Researcher: The target is a cytochrome c domain-containing protein from Hyphomicrobiales: MRIKAVFASLALGSALVAGSAAMAAEGPYTQAQLDKGKSEYNGACRQCHAKEGAGALGPALKGDAFLKVFGGKPVAELRDYIHTNMPQNAPGSLTEDQLNVLTAYILSLNGFTPGQTEMSADSAKGAQLTP

The starting design is a 94-residue minibinder: DPEREFFYAVRDFLYLERRAKAGREDPAVIAREARELLRKMEELERKVAAARAAGIPVGNSPYSTTPADFEEDYRFKQAQLRKHMSELRAYLAR

Where do they meet?

Modeller: Around the target's helical Arg46 and Gln47 and nearby loops carrying Ala50, Lys51, Ala56 and Leu57. The binder faces them with helices 1 and 3 and a loop. All structures and binding changes here are computed, reflecting how a structure prediction model rates each interface, and nothing is measured.

Researcher: What do the binder edits F7W, R11A and F76T do?

Modeller: In helix 1, Phe7 rests against target Gln47, Ala50, Ala56 and Leu57, and Arg11 against target Leu57. In helix 3, Phe76 covers target Arg46 and Gln47. Predicted affinity decreases sharply. The binder cannot be placed reliably, and no single edit can be blamed.

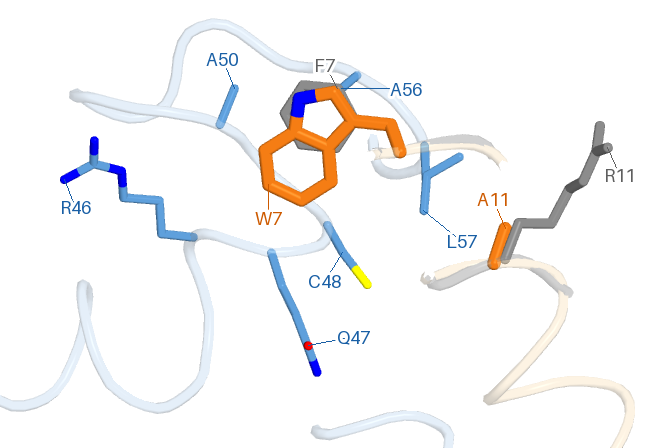
F7W and R11A overlaid on the parent pose, with old side chains gray, new ones orange and target residues, including Gln47 and Leu57, blue. Only one of the repeated predictions is pictured each time, with dashes for its possible hydrogen bonds; only those that persist from model to model count as bonds in the text.

Researcher: And F7I alone, replacing that ring against target Gln47, Ala50, Ala56 and Leu57?

Modeller: It is expected to hurt. Ile7 reaches only target Ala56 and Leu57, and binder Leu14 loses target Asn89. A smaller, branched side chain probably cannot span the patch.

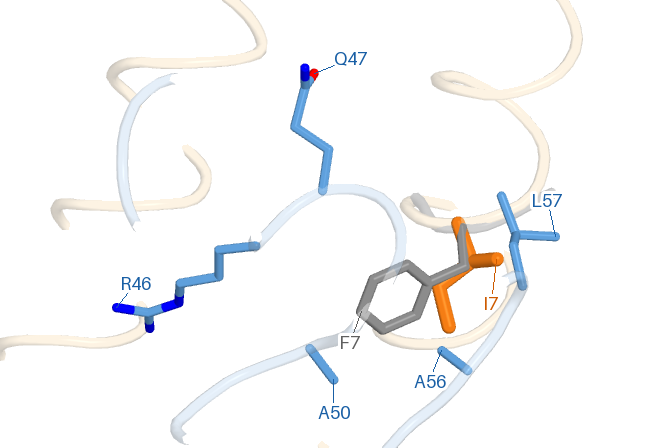
F7I beside target Gln47, Ala50, Ala56 and Leu57.

Researcher: What about E36A with Q80W?

Modeller: Glu36, in helix 2, has no lasting target contact, while Gln80, in helix 3, grazes target Gly43 and Gln47. Predicted affinity increases, and both edits enter the parent sequence, the base for later rounds. Trp80 lies against target Gln47, target Lys51 trades binder Asp69 for Asp73, and binder His84 loses its hydrogen bond to target Gln47. The broad indole is the likelier contributor, though this round doesn't isolate it.

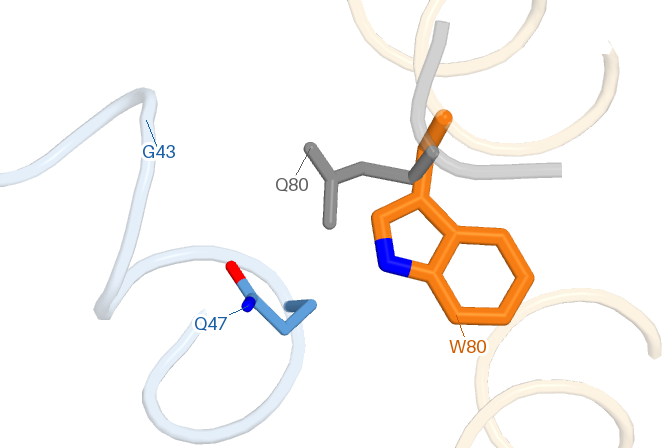
Q80W beside target Gly43 and Gln47.

Researcher: Then Q78E and W80E?

Modeller: Gln78 sits off the interface, and Trp80 leans on target Gln47. The pair is expected to hurt badly. Glu80 only skims the target, whose Lys51 loses binder Ser64 and Asp73 while regaining Asp69. Losing the ring's packing plausibly explains the drop.

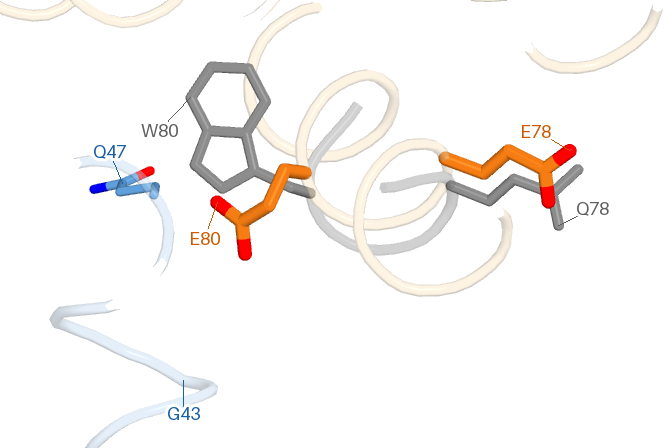
W80E and Q78E with target Gly43 and Gln47.

Researcher: How do Y74A, R75E and A79S fare?

Modeller: None of these helix 3 residues steadily touches the target. Predicted affinity increases, so all three join the parent sequence. They remain off the interface. Binder Asp69 regains its salt bridge to target Lys51, while binder Tyr63 and Ser64 shed some interactions. The contacts don't explain the gain.

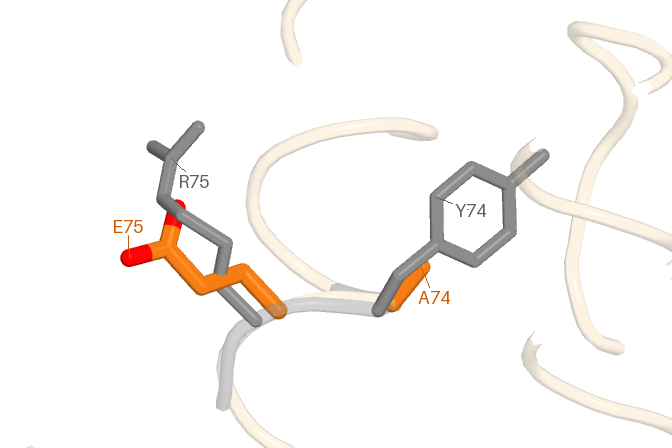
Y74A and R75E, with no target residue near enough to draw.

Researcher: What happens with F7Y, R11Q and D73E?

Modeller: Phe7 spans its patch, Arg11 touches target Leu57, and Asp73 in helix 3 pairs with target Arg46. Predicted affinity is essentially unchanged, and the parent sequence stays. Tyr7 misses target Ala50, which binder Tyr63 picks up, while Gln11 and Glu73 keep the old partners. Preserving the ring and the charge probably suffices.

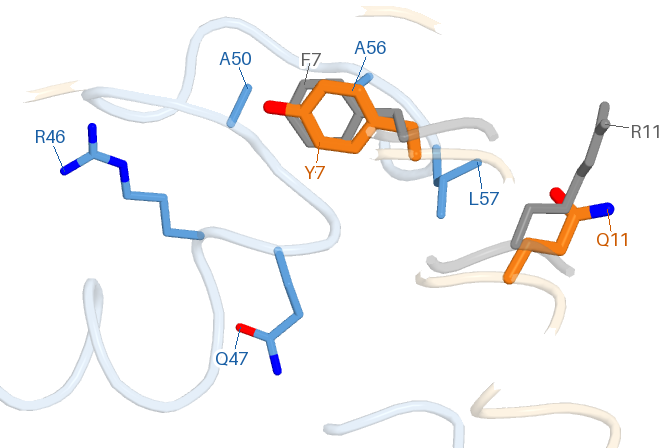
F7Y and R11Q near target Gln47, Ala56 and Leu57.

Researcher: And F6A with Y63F?

Modeller: Phe6 in helix 1 brushes target Gln47, and Tyr63 in the loop contacts target Ala54 and Lys62. Predicted affinity decreases steeply, with no dependable binding arrangement. Either the missing ring at 6 or the missing hydroxyl at 63 could matter.

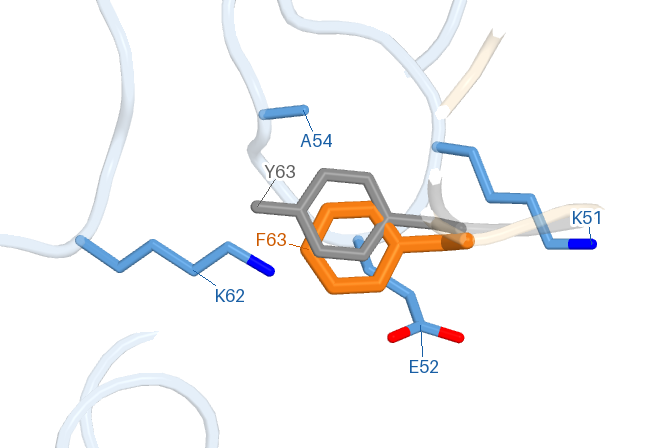
Y63F near target Lys51, Glu52, Ala54 and Lys62.

Researcher: What does E72H do?

Modeller: Glu72, in helix 3, forms salt bridges with target Arg46 and Lys51. This edit is expected to hurt greatly, and the binder's placement becomes uncertain. Histidine, mostly neutral, presumably cannot hold those positive charges.

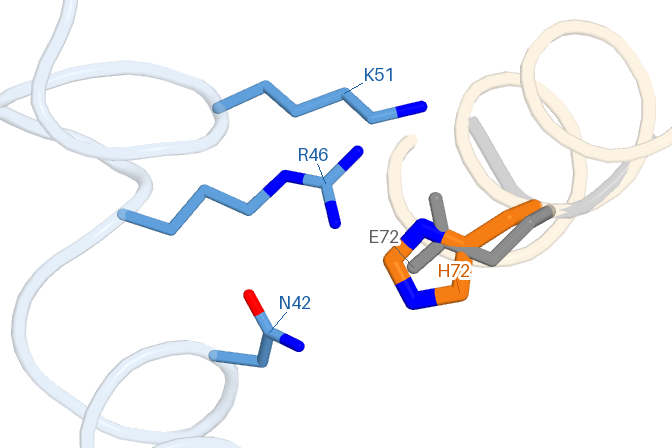
E72H overlaid on the parent pose, near target Arg46 and Lys51.

Researcher: How about F6L, F76P and W80V?

Modeller: Phe6 grazes target Gln47, Trp80 presses against it, and Phe76 covers both it and target Arg46. There is a large decrease in predicted affinity, and no trustworthy complex emerges. Three rings vanish and proline may distort helix 3, so the causes are entangled.

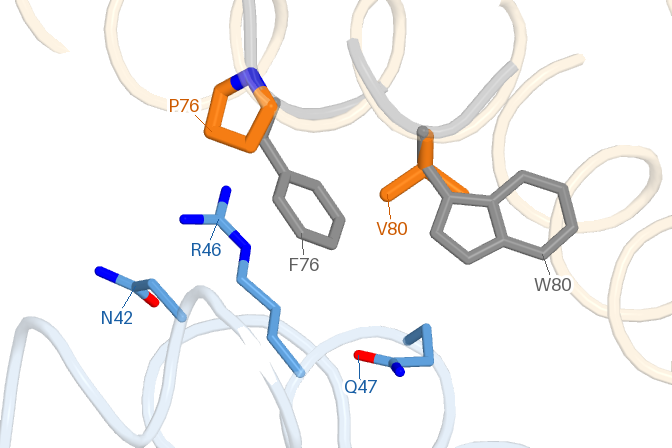
F76P and W80V overlaid on the parent pose, near target Arg46 and Gln47.

Researcher: And F7L, L14R and F76V?

Modeller: Phe7 and Phe76 both lean on target Gln47 and its neighbours, while Leu14 in helix 1 just reaches target Cys48. Together the edits are expected to hurt severely. The docking is unresolved, but smaller aliphatic side chains may replace flat rings poorly.

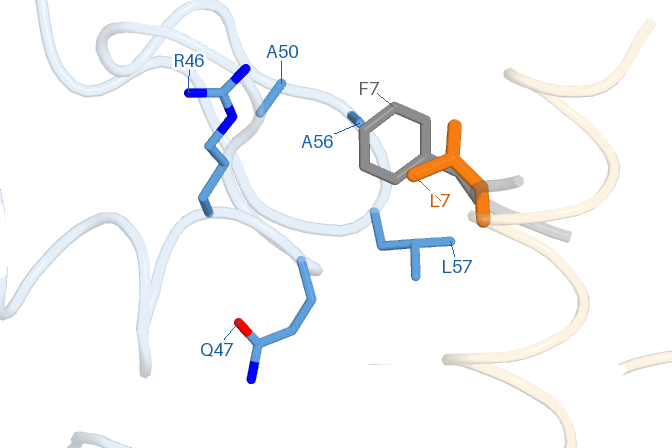
F7L near target Gln47, Ala50, Ala56 and Leu57.

Researcher: What of L14A, D73E and F76D?

Modeller: Leu14 skims target Cys48, Asp73 pairs with target Arg46, and Phe76 lies over target Arg46 and Gln47. Predicted affinity decreases greatly, leaving no reliable geometry. D73E appears in an earlier neutral round, so suspicion falls on the other two edits.

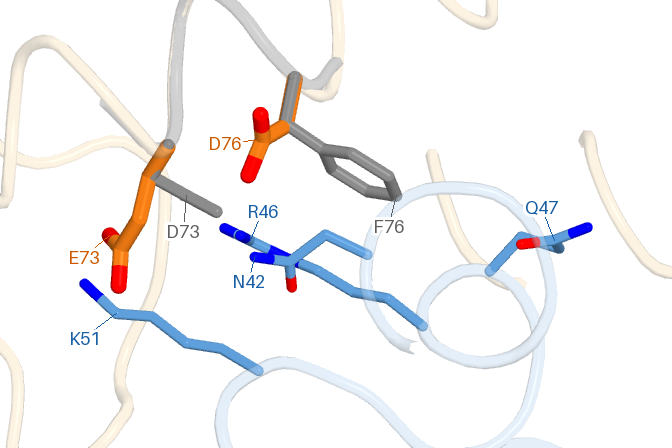
F76D and D73E overlaid on the parent pose, near target Arg46, Gln47 and Lys51.

Researcher: Then V10W, R11Y and F76S?

Modeller: Val10 in helix 1 nestles against target Gln47 and Leu57, Arg11 shares that leucine, and Phe76 covers target Arg46 and Gln47. The combination is expected to hurt heavily. The binder finds no clear position, perhaps through crowding on helix 1, loss of the ring at 76, or both.

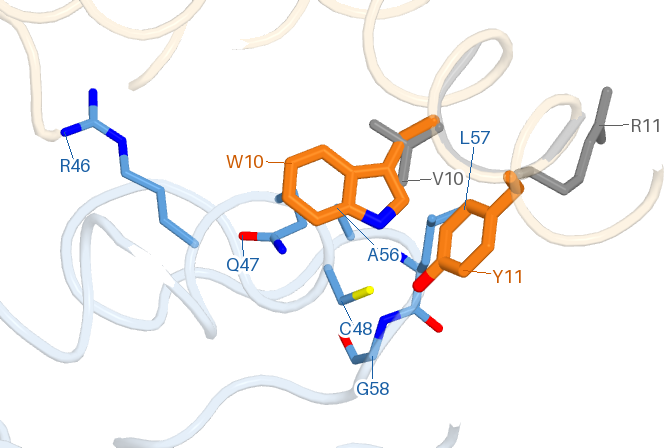
R11Y and V10W overlaid on the parent pose, near target Gln47 and Leu57.

Researcher: What about F76E alone, replacing the ring over target Arg46 and Gln47?

Modeller: Predicted affinity decreases sharply. Glu76 hardly reaches either residue, and new contacts from binder Phe6, Glu17 and Tyr63 don't compensate. Even beside an arginine, this position seems to need packing surface more than negative charge.

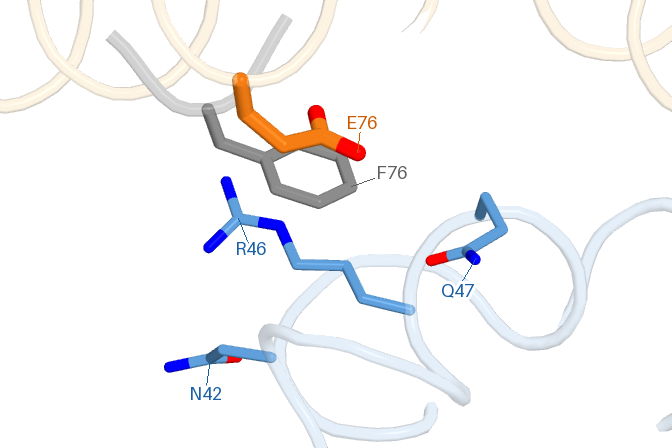
F76E beside target Asn42, Arg46 and Gln47.

Researcher: And E72Y, replacing the acid that bridges target Arg46 and Lys51?

Modeller: It is expected to hurt badly, and the model cannot settle on a placement. As with histidine, the likely cause is the lost negative charge.

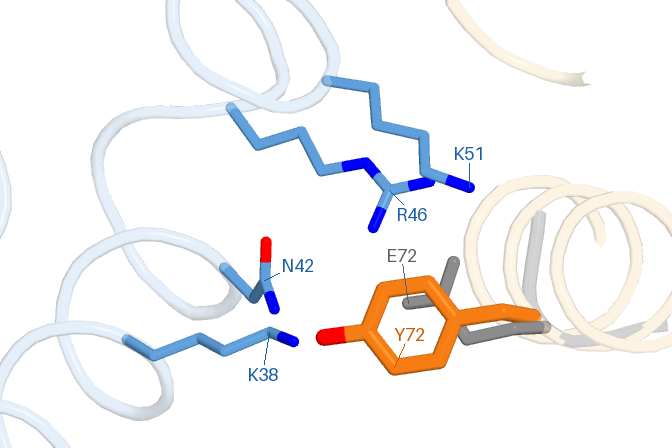
E72Y overlaid on the parent pose, near target Arg46 and Lys51.

Researcher: How does E72D with F76D fare?

Modeller: Glu72 pairs with target Arg46 and Lys51, and Phe76 rests on target Arg46 and Gln47. The decrease in predicted affinity is large, with no credible docking. Losing the ring could account for it, so the shorter acid at 72 can't be judged separately.

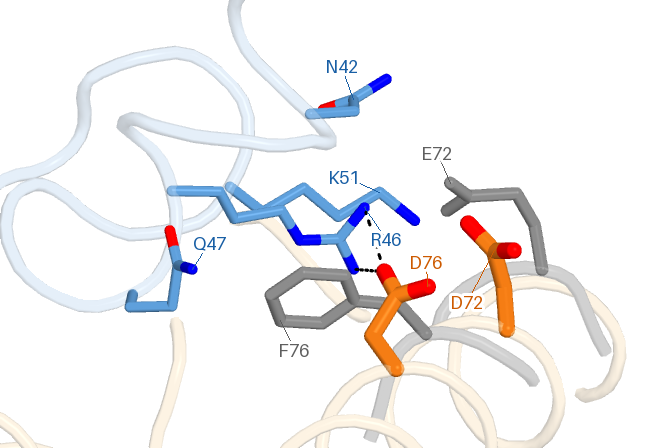
F76D and E72D near target Arg46, Gln47 and Lys51.

Researcher: What does F76W do to that contact with target Arg46 and Gln47?

Modeller: The edit is expected to help and enters the parent sequence. Trp76 keeps both contacts and adds a hydrogen bond to the backbone of target Asn42. Binder Trp80 also gains a hydrogen bond to target Gln47, and binder Tyr63 reaches target Ala50. Indole probably suits the spot by combining a broad aromatic face with an NH donor.

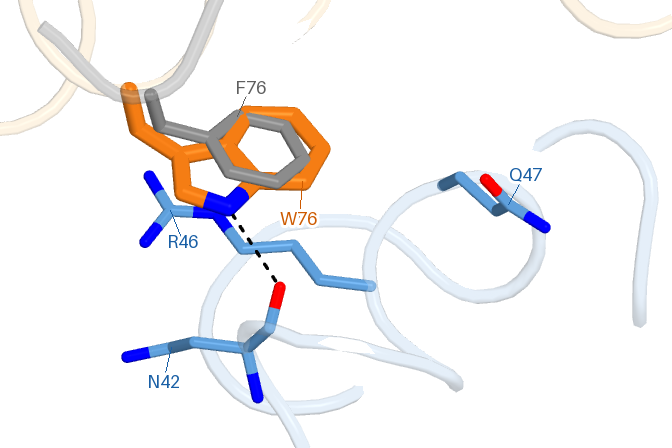
F76W beside target Asn42, Arg46 and Gln47.

Researcher: And V10H with S64Q?

Modeller: Val10 touches target Gln47 and Leu57, and Ser64 in the loop brushes target Lys51. Predicted affinity decreases steeply. His10 swaps target Leu57 for Cys48, and Gln64 has no steady partner. Binder Tyr63 shifts from target Ala50 and Lys51 to Lys62, and binder Trp80 loses its hydrogen bond. A larger, polar residue at 10 may unsettle the fit, though S64Q could contribute.

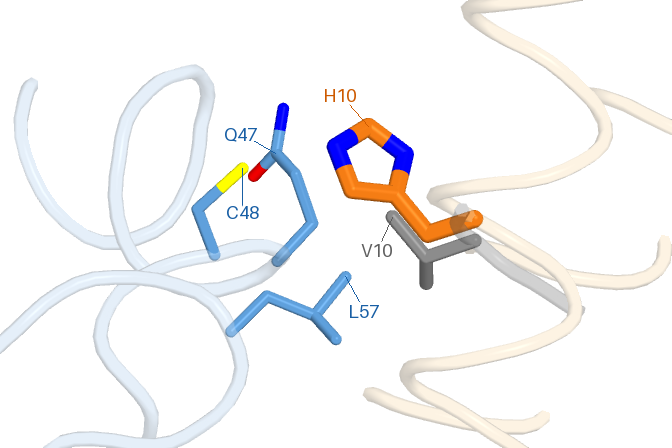
V10H beside target Gln47, Cys48 and Leu57.

Researcher: Which design comes out best?

Modeller: The one carrying E36A, Y74A, R75E, F76W, A79S and Q80W, with a confidently modelled interface and predicted affinity far above the start: DPEREFFYAVRDFLYLERRAKAGREDPAVIAREARALLRKMEELERKVAAARAAGIPVGNSPYSTTPADFEEDAEWKQSWLRKHMSELRAYLAR

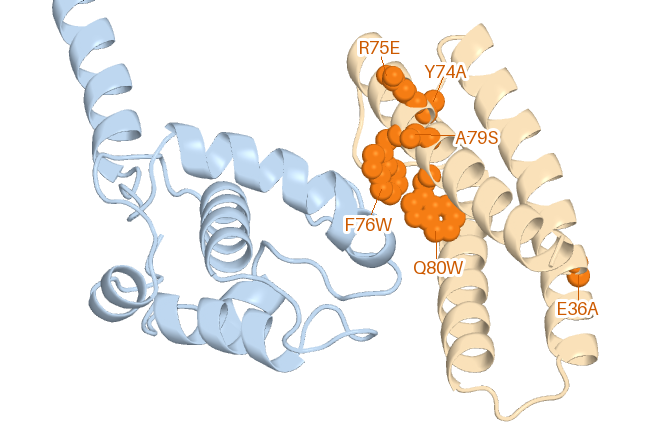
The final complex, with the target pale blue, the binder pale orange and side chains that differ from the start as orange spheres.

Researcher: So what does this target want from a binder?

Modeller: The predictions favor aromatic packing flanked by acids. Tryptophans at binder positions 76 and 80 cover the target's Arg46 and Gln47 region and supply hydrogen bonds. Binder Glu72, supported by Asp69 and Asp73, holds target Arg46 and Lys51. Against the target's Leu57 patch, the model prefers phenylalanine or perhaps tyrosine at binder position 7, and probably a compact hydrophobic residue at 10.

The predictions argue against removing the charge at 72, putting a small or acidic residue at 76, or making 7 aliphatic. Keeping binder Phe6, Tyr63 and Trp80 also looks prudent, though that evidence comes only from combined edits.